The target is a RidA family protein, with this sequence: MMERYDVGPRMSEMTVHNKVAYLSGQIPEDTSQDITGQTRQVLAEIDKLLALVASDRQHVLRAEVFLADIADFDGMNKAWDEWVVEGATPARATFEAKLAHAEWKVEIVITAAVP

The starting binder is a nanobody, numbered sequentially along its chain: QVQLQESGGGLVQAGGSLRLSCAASGSSVRIHIMTWYRQAPGKQREWVATMDSHYFPDYASSVEGRFTLSRDNAKNTVYLQMNSLKPEDTAVYYCNLRRYGQEYWGQGTQVTVSS

Predicted complex (target, then binder):
């Protein structure tokens, strides 16, 4: 059985199938902040969405991090390293990409287990 | 608690313009899916336009090209710019917010387009 959260005409914010949650790409709300601040916002949003299905940051399977500028790698990691749990880090890849809005410095796509 | 407030309705002559606002208030308000619906007397509520969490709009065919969505994240507000208004656009306009598995409705704002 498939579950969908915050369903729109072209996308849902999260879907769940076979105990795996798939999040839409998460973006910062306040884009006036630097890369570290924007990343903290994105990670906080991920936490809130995972909590809807009794998941959390320790159950993240795959993380895809898209940076508008790869020079922001270390600033992104500053927020990331605060957020991850030692011994329970996800499979992560980091890319540079032109994001859908110029003010976004980061977008993160998450796949997580639902315990 | 999240609350929605529509504003900007009123009486306008055919061919005129109005700008509706839907402001979301409450602690740490995030907007995932914001939708405008309208309901004319004696008719079922109909979908007008949706703004998703990535700021991409989608429109009903009856309003496409005449209505434009925009968003101001600092004010947690979505706007519906209504141009080239027709008497058929006369209705109560409602905004609807979906976030974190919950749905919220505003009280509505009356739009009346005279010939």
């Amino acid at each position: 059985m498939m579950e969908r959260y915050d369903v729109g005409p072209r996308m849902s914010e999260m879907t769940v199938h076979n105990k795996v949650a798939y999040l839409s790409g998460q973006i910062p709300e306040d884009t006036s902040q630097d890369i570290t601040g924007q990343t903290r916002q994105v990670l906080a949003e991920i936490d809130k969405l995972l909590a809807l299905v009794a998941s959390d940051r320790q159950h993240v399977l795959r993380a895809e991090v898209f940076l508008a500028d790869i020079a922001d790698f270390d600033g992104m990691n500053k927020a990331w390293d605060e957020w991850v749990v030692e011994g329970a880090t996800p499979a992560r890849a980091t890319f540079e990409a032109k994001l859908a809005h110029a003010e976004w410095k980061v977008e993160i796509v998450i796949t997580a287990a639902v315990p | 608690q999240v609350q929605l407030q529509e504003s900007g309705g009123g009486l306008v002559q055919a061919g005129g313009s109005l700008r509706l606002s839907c402001a979301a208030s409450g602690s740490s308000v995030r907007i995932h899916i914001m939708t405008w619906y309208r309901q004319a007397p004696g008719k079922q509520r109909e979908w007008v336009a949706t703004m998703d969490s990535h700021y991409f709009p989608d429109y009903a065919s009856s309003v496409e090209g005449r209505f434009t969505l925009s968003r101001d994240n600092a004010k947690n507000t979505v706007y519906l710019q209504m141009n080239s208004l027709k008497p058929e656009d006369t209705a109560v306009y409602y905004c609807n917010l979906r976030r974190y598995g919950q749905e919220y409705w505003g009280q509505g704002t009356q739009v009346t387009v005279s010939s």

Every structure and binding outcome here is a computed prediction, untested by experiment.

## S53T and F56N

Would S53T and F56N, both in CDR2, hurt the binder's grip? Yes, they are predicted to weaken binding, so the starting design remains our template, the best so far. T53 keeps serine's hydrogen bond to target E13 and adds packing, while N56 loses the ring's contact with target A100. Either change could be responsible.

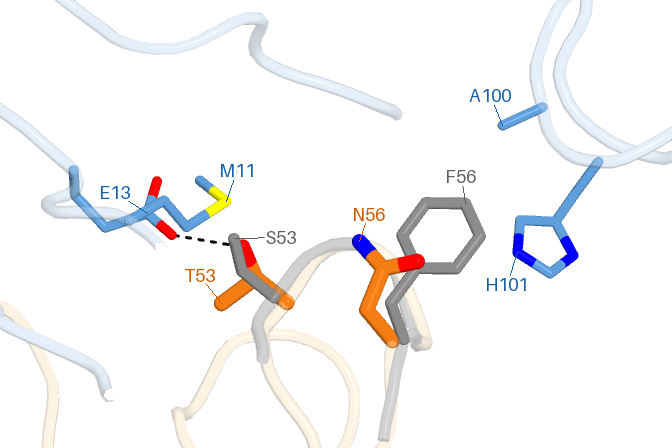
S53T and F56N near target E13 and A100, with old side chains gray, new ones orange and target residues blue. Here and below, any dashes link polar atoms that lie close in one sampled model; the text follows the consensus of the predictions, so the two can differ.

## S53L and Y55F

What do S53L and Y55F in CDR2 mean for engagement? Probably much weaker engagement. In the template, S53 hydrogen-bonds to target E13, and Y55 rests against target H101 and W104. Both changes remove a hydroxyl, and leucine may crowd a charged partner, but this mutant has no reliable modelled placement to inspect.

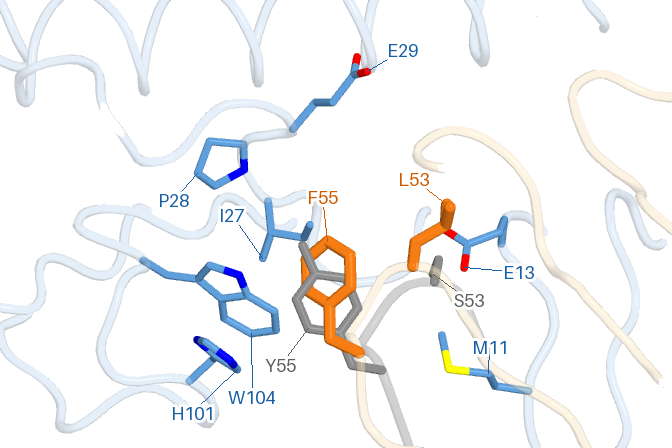
S53L and Y55F with target E13, H101 and W104.

## I33E and P57Y

Do I33E in CDR1 and P57Y in CDR2 strengthen or weaken the complex? They weaken it greatly, in the prediction. I33 normally sits against target G8, while P57 only grazes target R10. A carboxylate may be unwelcome so near target D6, though the model cannot place this mutant with confidence, and the bulky tyrosine is also a suspect.

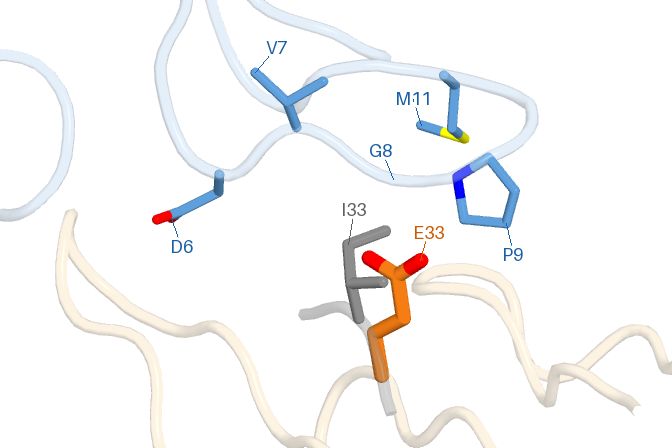
I33E beside target D6, V7 and G8.

## R98F and G101D

Would R98F and G101D in CDR3 loosen the binder's hold? Yes, we expect weaker binding. Phenylalanine gives up arginine's packing on target D6 and its hydrogen bond to the target V7 backbone. D101 preserves the backbone bond to D6 but brings two negative charges together, which plausibly adds a penalty.

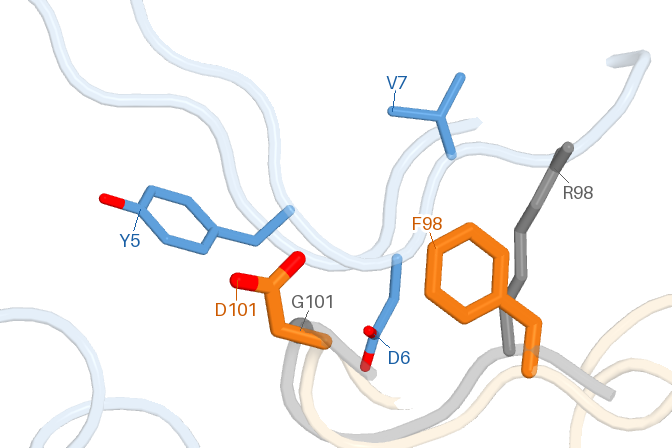
R98F and G101D with target Y5, D6 and V7.

## H54Y and Q102K

How should H54Y in CDR2 and Q102K in CDR3 affect engagement? Probably very little, and the template stays. Y54 trades histidine's hydrogen bond to the target G25 backbone for one to target E107, still lying against target W104. That may be an even exchange. Position 102 hardly reaches the target with either side chain.

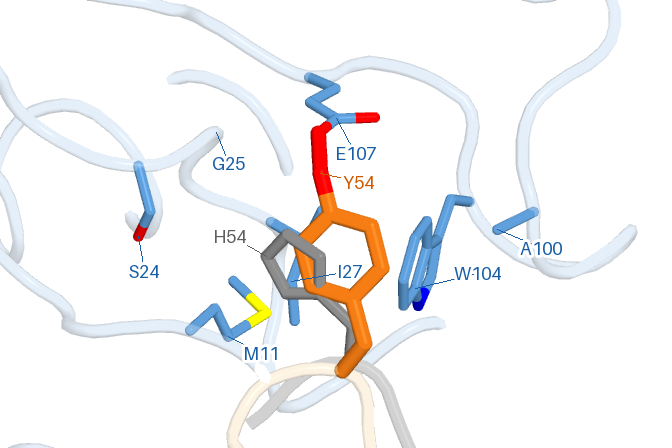
H54Y among target M11, G25, W104 and E107.

## V29S and R99S

Do V29S in CDR1 and R99S in CDR3 tighten or loosen the complex? They are predicted to tighten it, and this mutant becomes the template. Binder position 29 goes from brushing target E29 to making no lasting contact. S99 forms a backbone hydrogen bond to target D6, which R99 only skimmed. Perhaps the loop settles better, since that bond needs no particular side chain.

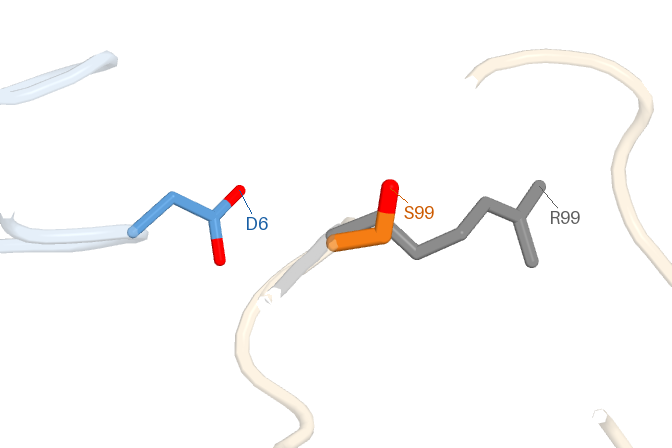
R99S next to target D6.

## H54L and P57A

Would H54L and P57A in CDR2 cost the binder its grip? No, the model predicts an improvement, and both are carried forward. Leucine loses the hydrogen bond to target G25 but nestles among target M11, I27 and W104, and its backbone bonds to target H101. Those greasy neighbors plausibly suit leucine. Position 57 makes no steady contact either way, although removing proline could help indirectly.

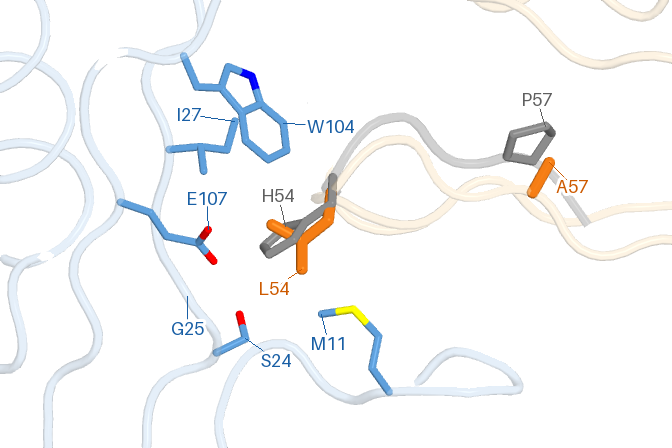
H54L and P57A with target M11, G25, I27 and W104.

## R98G and Y100I

What follows from R98G and Y100I in CDR3? Probably a large drop in engagement. Glycine abandons arginine's contacts with target D6 and V7. The template's Y100 lies along a target helix, touching E45, K48, L49 and L52 and hydrogen-bonding to E45. Isoleucine, shorter and without a hydroxyl, reaches only K48 and L52 there. Two neighboring footholds erode together.

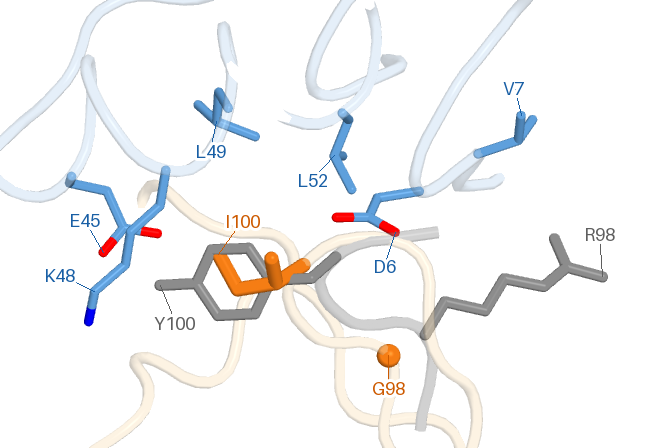
R98G and Y100I with target D6, V7, E45, K48, L49 and L52.

## D58N and R98Y

Do D58N in CDR2 and R98Y in CDR3 strengthen or weaken the complex? Neither, by the prediction, so we keep the template. N58 replaces the salt bridge to target R10 with a hydrogen bond and leans on target P9. Y98 still packs against target D6, though the bond to target V7 goes. Neither charge seems indispensable when a substitute maintains contact.

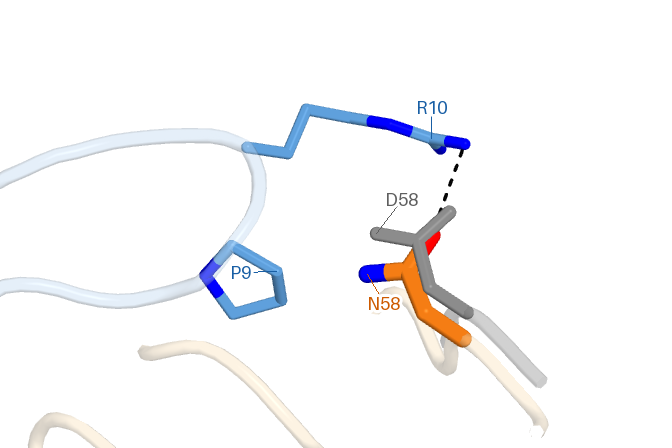
D58N beside target P9 and R10.

## L54Y and S99R

Would L54Y in CDR2 and S99R in CDR3 harm binding? Yes, it is expected to weaken. Tyrosine again bonds to target E107 but lacks leucine's contact with target I27. R99 retains the backbone bond to target D6, yet binder I33 and R98 stop packing there. Both changes undo substitutions from improved mutants, so we cannot apportion the loss.

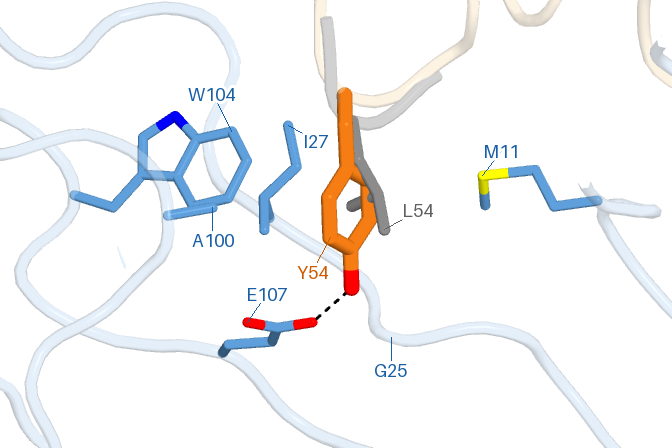
L54Y among target M11, I27, W104 and E107.

## I31P and I33F

What would you predict for I31P and I33F in CDR1? Probably weaker engagement. Proline gives up only a glancing contact, and F33 touches more than isoleucine did, adding target V7 and M11 to D6 and G8. But binder R30 stops packing on target E45, and binder Y55 leaves target W104. The larger ring or the proline's stiffness may displace other contacts.

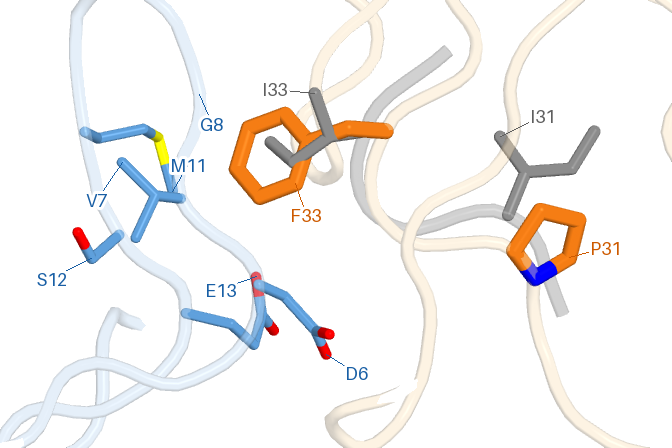
I31P and I33F with target D6, V7, G8 and M11.

## L54T and R98M

Is the complex stronger or weaker with L54T in CDR2 and R98M in CDR3? Weaker, as modelled. Threonine keeps only target M11, losing I27 and W104, as though too small for the space. Methionine scarcely meets target D6 and V7, where arginine was engaged. Binder D58 also loses its salt bridge to target R10.

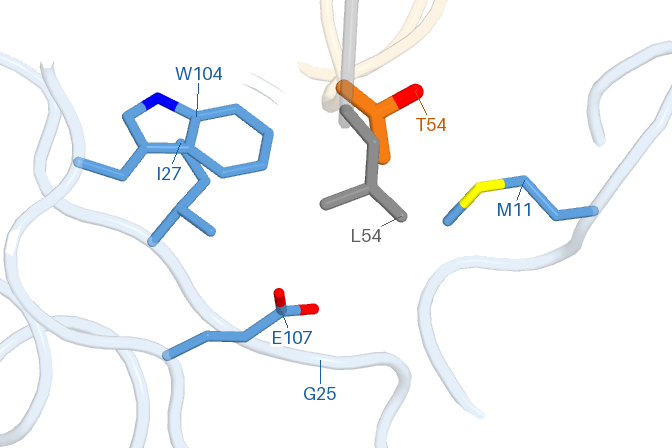
L54T with target M11, I27 and W104.

## S99K and Y100N

Would S99K and Y100N in CDR3 hurt the grip? Yes, the predicted loss is large. K99 drops the backbone bond to target D6, and binder H32 also lets go of D6. N100 still hydrogen-bonds to target E45 but no longer covers target L49 or L52. This suggests that a polar group alone cannot replace tyrosine's broad ring, though lysine may share the blame.

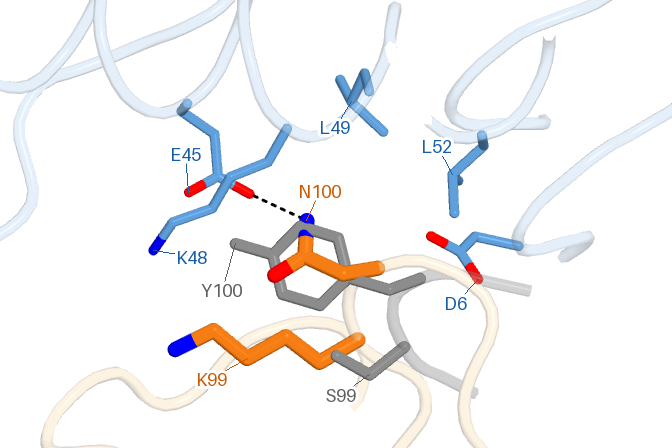
S99K and Y100N with target D6, E45, K48, L49 and L52.

## D58S and G101D

What happens to engagement with D58S in CDR2 and G101D in CDR3? It probably weakens. Serine loses the salt bridge to target R10 and, unlike asparagine, offers no hydrogen bond in exchange. D101 gains contact with target Y5 but again puts its charge near target D6, and binder R98 loses its bond to target V7.

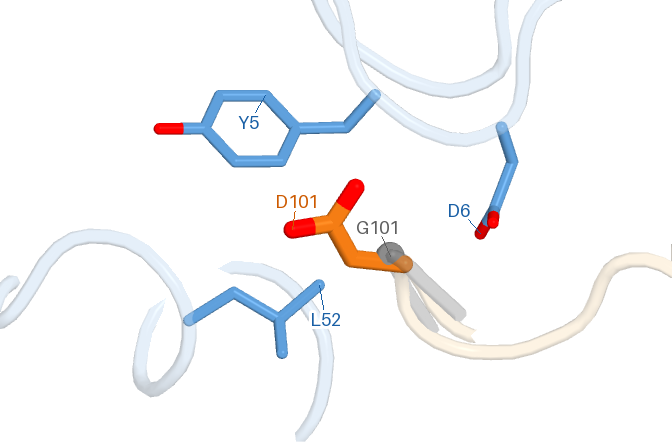
G101D near target Y5 and D6.

## S28G and F56G

Do S28G in CDR1 and F56G in CDR2 strengthen or weaken the complex? They are predicted to strengthen it, giving us a new template. Neither glycine holds a target contact, and F56's packing on target A100 disappears, so local contacts do not explain the gain. Elsewhere, binder I33 picks up target V7 and binder D58 picks up target P9. Perhaps more flexible loops seat better.

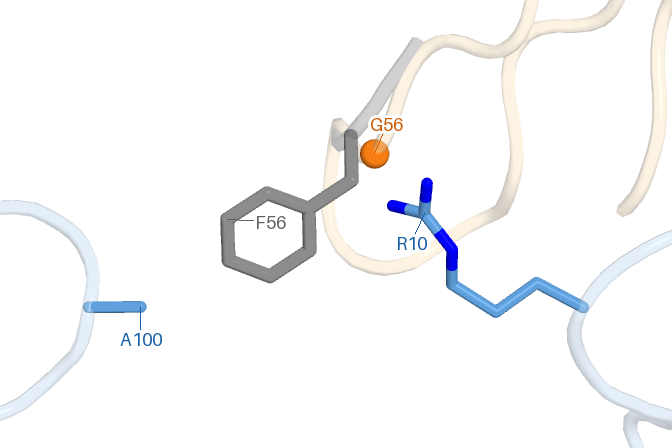
F56G with target R10 and A100.

## D52S and D58R

Would D52S and D58R in CDR2 weaken the binder's hold? Yes, severely, according to the prediction. S52 largely withdraws from target M11. R58 bonds to the target P9 backbone but replaces the salt bridge to target R10 with a likely repulsion between positive charges. Binder S53 also loses its bond to target E13.

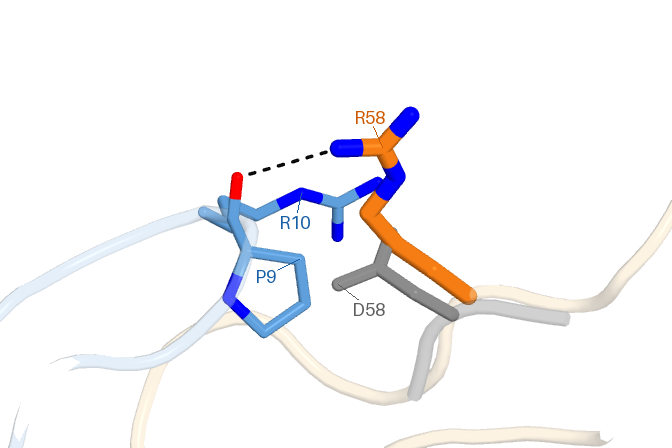
D58R beside target P9 and R10.

## What the target wants

The best design carries S28G, V29S, H54L, F56G, P57A and R99S, and its predicted binding is far better than the starting design's.

Its sequence is: QVQLQESGGGLVQAGGSLRLSCAASGSGSRIHIMTWYRQAPGKQREWVATMDSLYGADYASSVEGRFTLSRDNAKNTVYLQMNSLKPEDTAVYYCNLRSYGQEYWGQGTQVTVSS

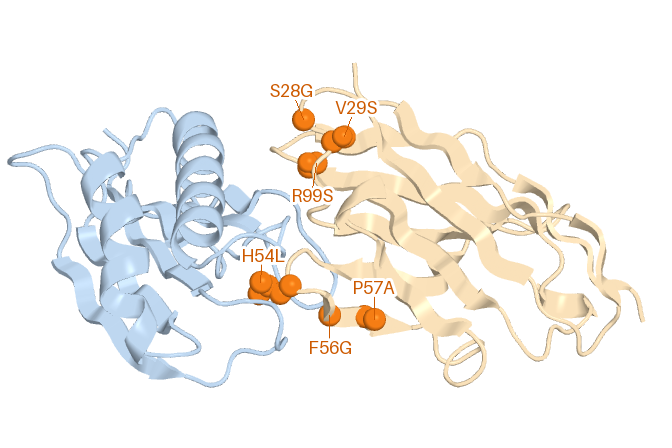
The final complex, with the target pale blue, the binder pale orange and side chains that differ from the start as orange spheres.

So what do the predictions favor? In CDR3, they favor tyrosine at 100, spanning the target helix from E45 to L52, with S99, Y100 and G101 making backbone bonds to target D6. Position 98 seems to need a side chain that stays against D6, as arginine and tyrosine do.

In CDR2, they favor leucine at 54 among target M11, I27 and W104, supported by Y55 and by D52 against M11. A small hydroxyl at 53 serves target E13, and aspartate, or perhaps asparagine, at 58 serves target R10. Position 56 needs no ring. In CDR1, I33 fits along target D6 to G8, while R30 and H32, never varied, both engage target E45.

The predictions discourage like charges beside target D6 or R10, shrinking binder 54 or 100, and charge or extra bulk at binder 33. Because every mutant pairs two changes, each of these preferences remains an inference.